The target, a DUF4286 domain-containing protein from Flavobacteriales: MIYYNVTINIDQTVEQTWLSWMQNKHIAEVLATGLFQQARMVKIKTDQADGSTSYAVQYTADSMDDLDQYYREHAPRLREEGLQLFGDKMLAFRTELEHISDHYPQK

The starting binder, a nanobody (VHH) of 116 residues: QVQLVESGGGLVRTGGSLRLSCAASGSLSTDNYYKWYRQAPGLQREWIATIINEDYTRYASSVEGRFTGSRENEETVYLYLNNLEPEDTAVYYCEVFDLEASESYWGQGTQVTVSS

A model of the two together, with the target as the first chain:
């Protein structure tokens, strides 16, 4: 199991539109590729002096093969969509995470 | 149901200017953004501008510095075309994306023709 984690720093001038776009359009388009099982979006709760806010979206893929297919066949088009809307007001950092283990409280 | 109508196209000489309008009618939410595109005969449609809000507009490099987009309100945007060249000849389209409805709406286009 691979997590494709995208950390996004978004400028306050476009943050509201970007949030709506992510939740109502872009995440659905990424999932519609059929290469991810689900996505989780979170806000990174850190105060920023420049008025920007950071978020993360974590997409779950079955394998690196599926993620590599996403990179070849879909990522350029989907990334271009965000660039056309937000330009340098949206900065993205991408990491590939391999699931190791989950842990739960004991009683 | 939302309809978009572009207007303001026409025939203009090289170096001339035009103002294009895009007017929405119907049940458009206040949470939206507009894009401008153009398509010359035999070519693929080209993105040229995005209007996010009154404070932020983006342009393709091919038109930056010559074209200016603006938003009058949630239902009306403009595209000012300056220093037009024959290469700017195309049908110009606007698109609005309603973020609440998760729907895109397109106009029929307005022709811009730039003569030598």
């Amino acid at each position: 199991m691979i997590y494709y984690n995208v950390t996004i720093n978004i400028d306050q001038t476009v943050e509201q539109t970007w949030l709506s776009w992510m939740q109502n359009k872009h995440i659905a388009e990424v999932l519609a590729t059929g290469l991810f099982q689900q996505a989780r979006m979170v806000k990174i709760k850190t105060d920023q002096a420049d008025g920007s806010t950071s978020y993360a979206v974590q997409y779950t893929a079955d394998s690196m093969d599926d993620l590599d297919q996403y990179y070849r066949e879909h990522a350029p088009r989907l990334r271009e969509e965000g660039l056309q809307l937000f330009g340098d007001k949206m900065l993205a950092f991408r990491t590939e995470l391999e699931h190791i283990s989950d842990h739960y409280p004991q009683k | 149901q939302v309809q978009l109508v572009e207007s303001g196209g026409g025939l203009v000489r090289t170096g001339g200017s035009l103002r294009l309008s895009c007017a929405a009618s119907g049940s458009l939410s206040t949470d939206n953004y507009y894009k401008w595109y153009r398509q010359a005969p035999g070519l693929q449609r080209e993105w040229i501008a995005t209007i996010i809000n009154e404070d932020y507009t983006r342009y393709a490099s091919s038109v930056e510095g010559r074209f200016t987009g603006s938003r009058e309100n949630e239902e009306t945007v403009y595209l000012y075309l300056n220093n037009l060249e024959p290469e700017d000849t195309a049908v110009y389209y606007c698109e609005v994306f309603d973020l609440e409805a998760s729907e895109s709406y397109w106009g029929q286009g307005t022709q811009v023709t730039v003569s030598s």

Residues are numbered sequentially along each chain, not by an antibody scheme. The site on the target includes the helical residues T17, S20, W21, N24, K25, E81 and L83 through F86, along with loop residues T13, V14 and G87 through K89. The nanobody meets it with all three CDRs and with framework residue W47.

All structures here are computed, and every effect comes from comparing predicted interfaces, not from measurement. Each mutant is built on and compared with the template, the best design so far.

## Mutant 1: Y56→F

Y56→F, in CDR2, is predicted to be harmless. The tyrosine lies against target V14, F86 and K89 and hydrogen bonds to the F86 backbone. Phenylalanine gives up that bond but keeps the packing, which suggests that the ring matters more than the hydroxyl. The template keeps Y56.

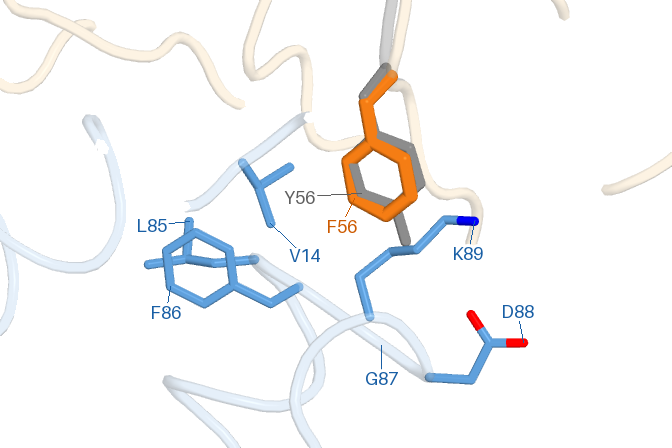
Y56→F near target V14, F86 and K89, with the old side chain in gray, the new one in orange and target residues in blue. The close-ups each come from a single predicted structure, whose polar contacts are dashed; a bond that most other predictions lack is treated as absent in the text.

## Mutant 2: I52→L

I52→L, also in CDR2, gives a predicted gain. Both side chains rest on a largely nonpolar patch formed by target V14, T17, L85 and F86. The partners do not change, so the benefit may come from shape, since leucine branches one carbon farther from the backbone. L52 enters the template.

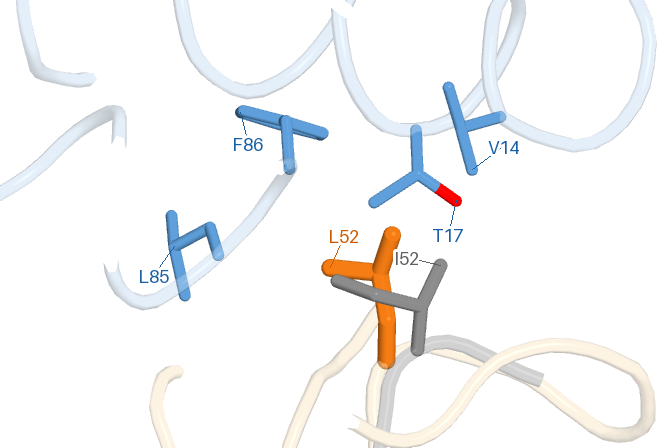
I52→L beside target V14, T17, L85 and F86.

## Mutant 3: R58→N + L99→K

For R58→N + L99→K, the prediction is a large loss. In the template, R58 of CDR2 hydrogen bonds to the backbone of target L83 and lies over F86 and G87. L99 of CDR3 covers target S20 and W21, and its backbone bonds to N24. The mutant cannot be placed reliably on the target, and this pair alone does not reveal which mutation is responsible. Neither is kept.

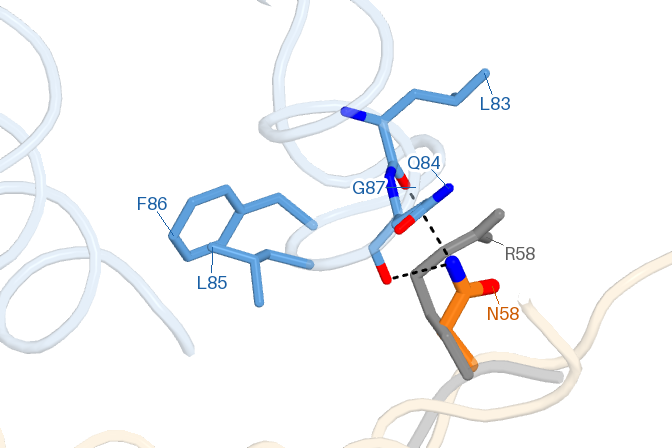
R58→N near target L83 through G87.

## Mutant 4: T57→S + F97→Y

T57→S + F97→Y is predicted to be helpful. Position 57, in CDR2, makes no lasting contact with the target as either residue. Position 97, in CDR3, leans on target K25 before and after, as an aromatic ring can do against the methylene groups of a lysine. These contacts do not explain the gain or assign it to either mutation. Both join the template.

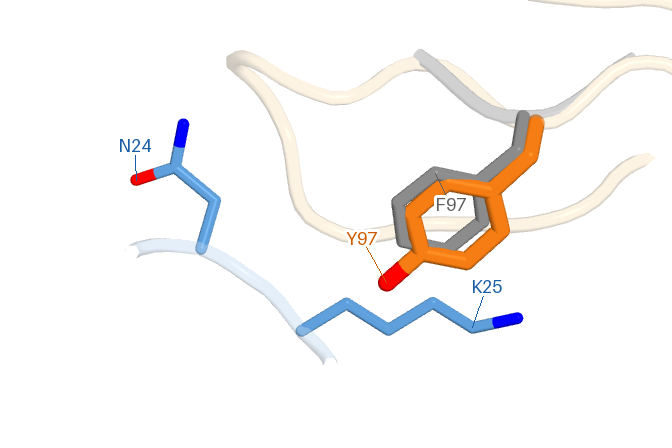
F97→Y beside target N24 and K25.

## Mutant 5: K35→T

A large predicted loss follows K35→T in CDR1. The lysine hydrogen bonds to target Q84 and packs against L85, whereas threonine only grazes Q84. Binder T50 also loses its bond to the Q84 backbone. Threonine is probably too short to span the gap, and K35 stays.

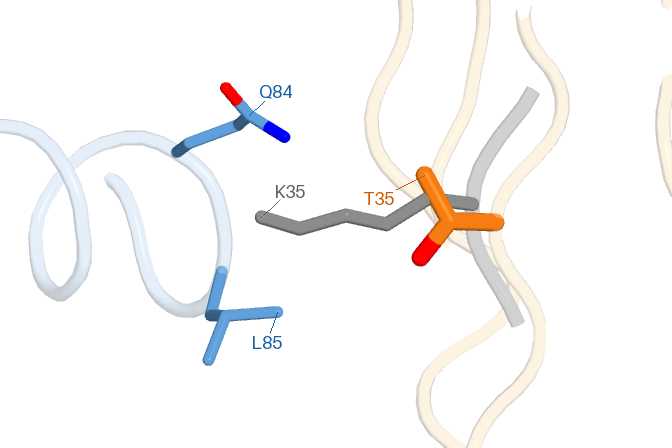
K35→T near target Q84 and L85.

## Mutant 6: Y56→F

On the updated template, Y56→F again brings no predicted change. As before, the ring stays against target V14, F86 and K89, and the bond to the F86 backbone disappears. Tyrosine is retained.

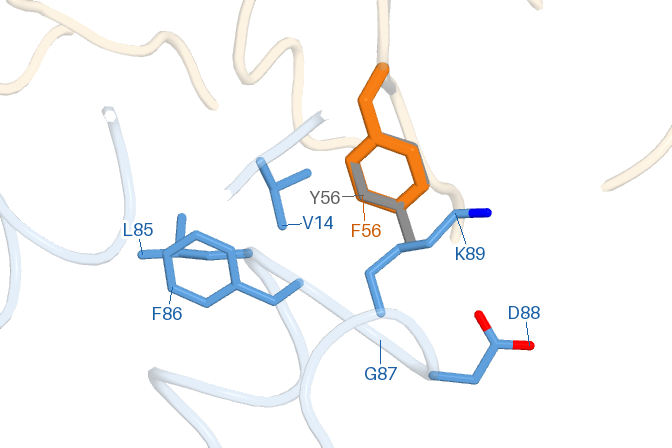
Y56→F with target V14 and L85 through K89.

## Mutant 7: N53→T

N53→T, in CDR2, is predicted to be harmless. Asparagine hydrogen bonds to the backbone of target T13, while threonine just brushes T13 and T17. That bond seems to contribute little by itself, perhaps because water can replace it. The template keeps N53.

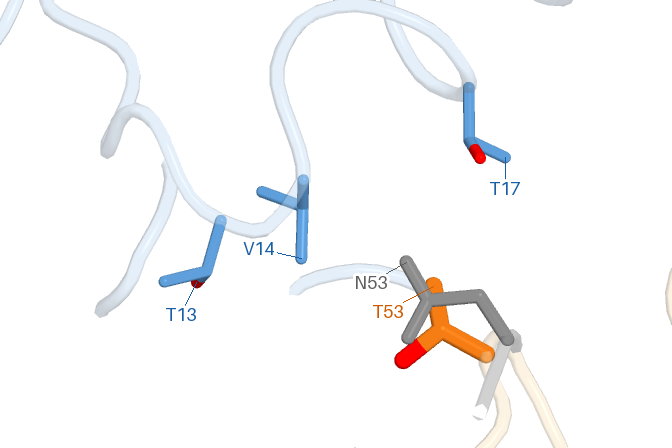
N53→T near target T13, V14 and T17.

## Mutant 8: L52→H

L52→H is predicted to be very harmful. Histidine still touches target L85 and F86 and adds a hydrogen bond to the L85 backbone, but it no longer packs against V14 or T17. Binder N53 also loses its bond to target T13. A flat, polar ring apparently fills this patch less well than leucine, and the new bond does not compensate. L52 remains.

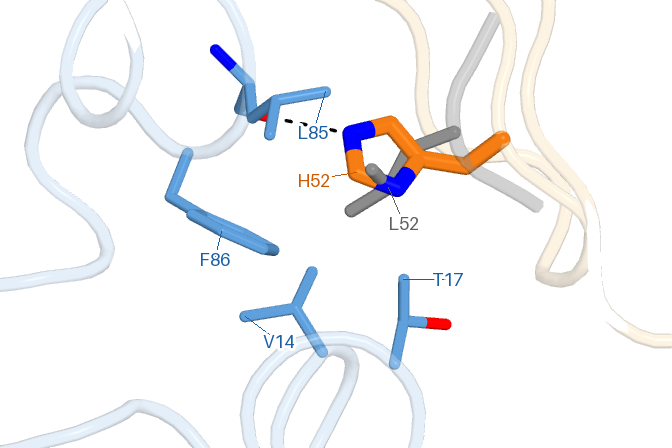
L52→H beside target V14, T17, L85 and F86.

## Mutant 9: R58→N

By itself, R58→N yields a predicted gain. Here the arginine bonds to the backbone of target L83 and lies across L85, F86 and G87. Asparagine gives up that packing but bonds to the backbones of both L83 and Q84, so a compact amide seems well matched to this stretch of main chain. The gain comes despite the loss of two hydrogen bonds present in the template, from binder Y33 to target K25 and from the binder's L99 backbone to target N24.

N58 is carried forward. This makes L99→K the likelier cause of the loss in mutant 3, although the template has changed since then.

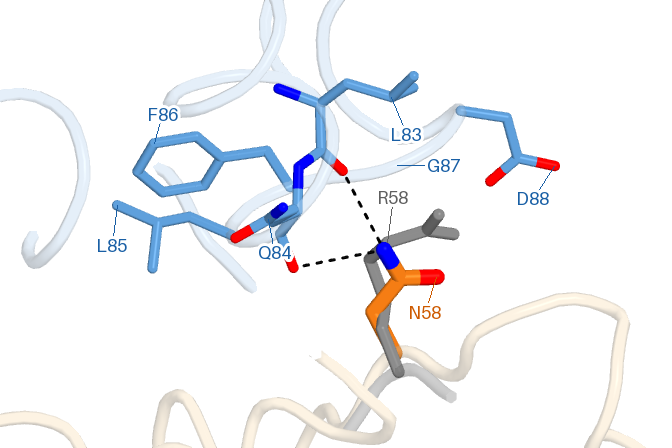
R58→N alongside target L83 through D88.

## Mutant 10: Y56→W

The predicted effect of Y56→W is neutral. Like phenylalanine, tryptophan keeps the contacts with target V14, F86 and K89 without bonding to the F86 backbone. The position has room for a larger ring but appears to gain nothing from it, and Y56 stays.

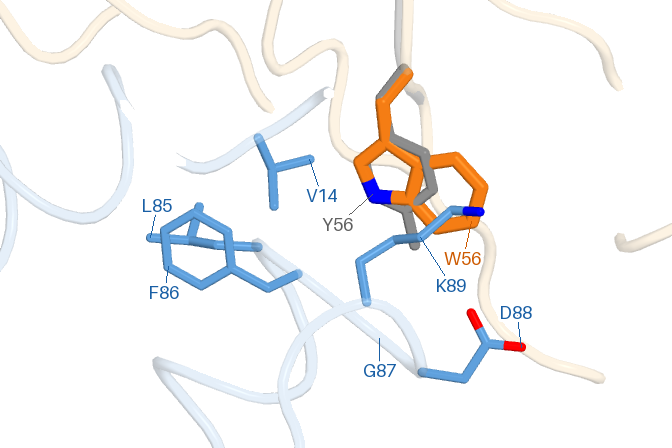
Y56→W near target V14, F86 and K89.

## Mutant 11: Y56→R

Y56→R produces a predicted loss. Arginine packs against target T13 and V14 and leaves F86 and K89, possibly repelled by the lysine's positive charge. Binder L52 loses touch with target T17, and binder N53 loses its bond to T13. New hydrogen bonds, from binder E54 to target T17 and from binder Y33 to target K25, do not make up the difference. The mutation is dropped.

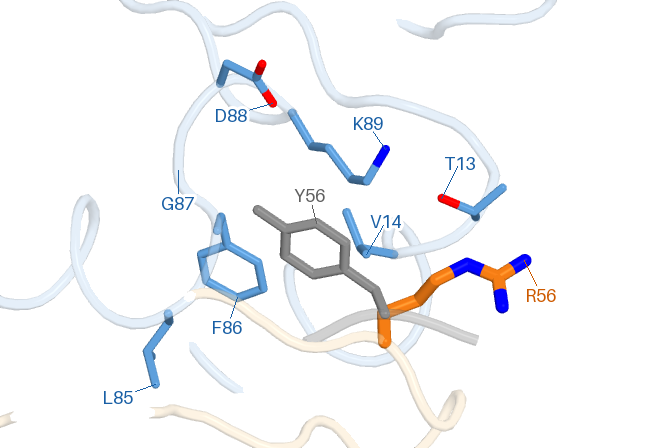
Y56→R with target T13, V14, F86 and K89.

## Mutant 12: Y56→L

Y56→L is predicted to be harmful. Leucine touches target T13 and K89 but misses V14 and F86, and again binder L52 and N53 lose their respective contacts with target T17 and T13. Hydrophobicity alone seems insufficient here, and the broad face of a ring may help seat CDR2. The template is unchanged.

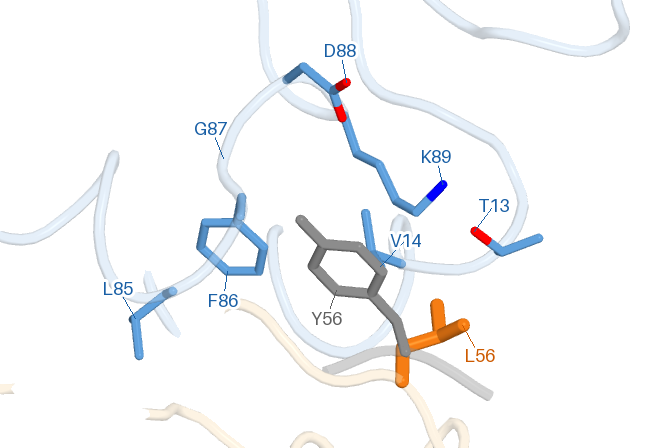
Y56→L with target T13, V14, F86 and K89.

## Mutant 13: Y56→M + Y97→F

Together, Y56→M + Y97→F give a large predicted loss. Methionine keeps the packing against target V14, F86 and K89 but lacks the bond to the F86 backbone. F97 still rests on target K25, and the binder's L99 backbone regains its bond to target N24. Such modest changes do not account for a loss of this size, and the two mutations cannot be separated. Both tyrosines stay.

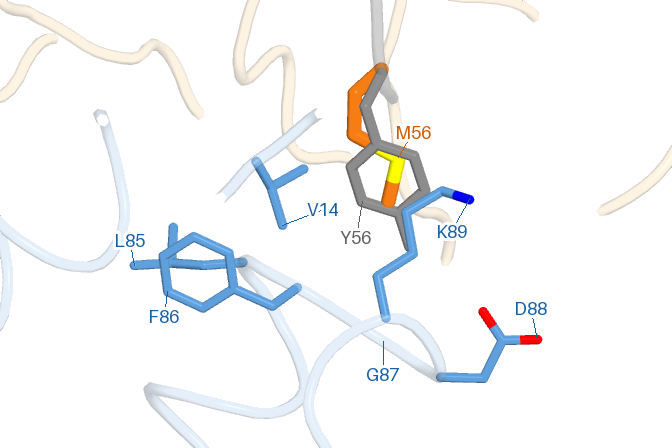
Y56→M near target V14, F86 and K89.

## Mutant 14: Y97→K

With Y97→K comes a large predicted loss. The ring that packed against target K25 gives way to a positive charge close to that lysine. Repulsion and lost packing probably both contribute, and Y97 is retained.

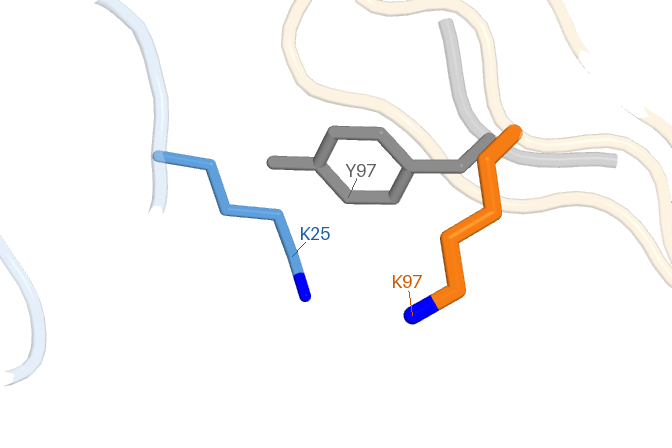
Y97→K next to target K25.

## Mutant 15: K35→T + L52→F

K35→T + L52→F is predicted to be very harmful. T35 makes no stable contact with the target, and F52 touches target T17, L85 and F86 but not V14. Binder N53 loses its bond to target T13, while binder Y33 and Y56 gain bonds to target K25 and the L85 backbone, respectively. Since K35→T alone gave a large predicted loss, this mutant says little about phenylalanine at 52. Neither mutation is adopted.

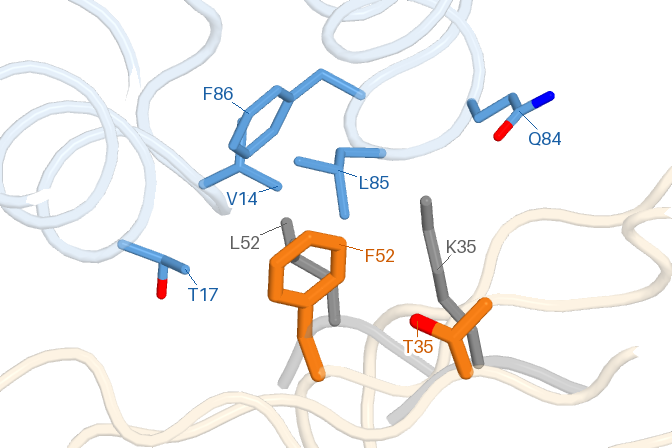
K35→T + L52→F with target V14, T17, Q84, L85 and F86.

## Mutant 16: Y33→R + L52→G

The outcome of Y33→R + L52→G is a large predicted loss. In the template, Y33 of CDR1 packs against target W21 and L85, and L52 covers the adjoining nonpolar patch. The mutant has no dependable binding geometry. Placing a charge at one hydrophobic contact and removing the side chain from the other could each be costly, but their shares are unknown. The template stands.

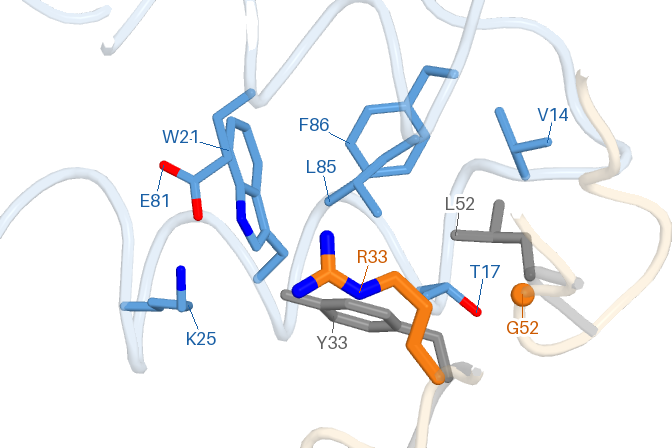
Y33→R + L52→G, laid onto the template's pose, near target V14, T17, W21, L85 and F86.

## Mutant 17: N58→L

N58→L leads to a predicted loss. Leucine is close to asparagine in size and packs against target Q84 and L85, but its side chain cannot hydrogen bond to the L83 and Q84 backbones. Polarity therefore appears to matter at this position, and N58 stays.

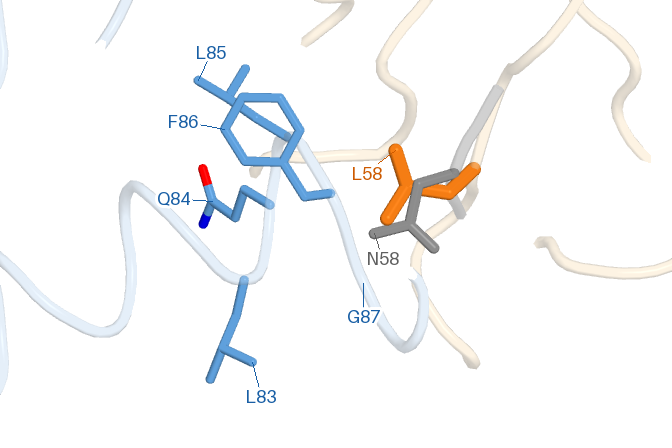
N58→L alongside target L83 through G87.

## Mutant 18: N58→F

N58→F is predicted to be very harmful. No reliable complex emerges, so there are no new contacts to inspect. Like leucine, phenylalanine lacks a polar group for the backbone of target L83 and Q84, and its rigid bulk may be harder to accommodate than flexible arginine. It is not kept.

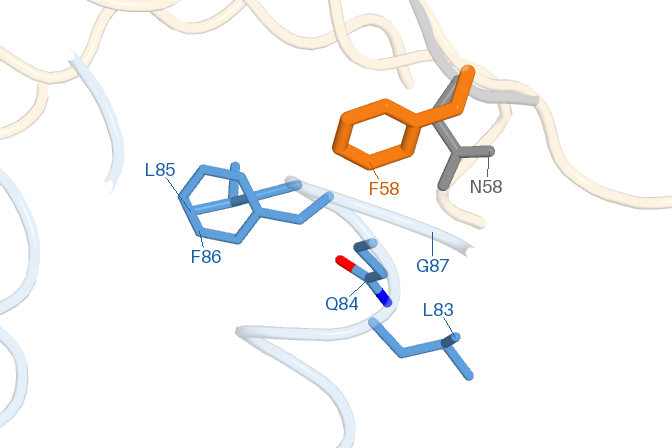
N58→F, laid onto the template's pose, near target L83 through G87.

## The final design and what the target wants

The best design is mutant 9, which carries I52→L + T57→S + R58→N + F97→Y. It shows a large predicted gain over the starting nanobody, and its interface is modelled with confidence.

Its sequence: QVQLVESGGGLVRTGGSLRLSCAASGSLSTDNYYKWYRQAPGLQREWIATILNEDYSNYASSVEGRFTGSRENEETVYLYLNNLEPEDTAVYYCEVYDLEASESYWGQGTQVTVSS

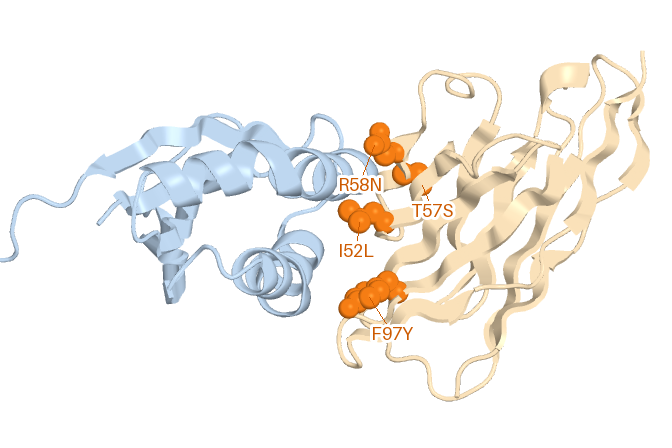
The final complex, with the target in pale blue, the binder in pale orange and the side chains that differ from the start as orange spheres.

The predictions favor a binder that covers the target's nonpolar surface at V14, L85 and F86 while hydrogen bonding around L83 and Q84. For the packing, they favor leucine at binder position 52 and an aromatic ring at 56, where tyrosine, phenylalanine and tryptophan do about equally well. For the hydrogen bonds, they favor the reach of lysine at 35 and the small amide of asparagine at 58. Against target K25 they favor a ring at 97, with tyrosine adopted only alongside T57→S. Binder Y33 and L99, both against target W21, look worth keeping, though neither is mutated alone.

The predictions disfavor histidine at 52, shortening 35 to threonine, arginine or leucine at 56, nonpolar side chains at 58, and a positive charge at 97. The hydrogen bonds made by binder N53 and Y56 each appear dispensable, and new hydrogen bonds do not rescue the mutants that disturb the packing at 52 or 56.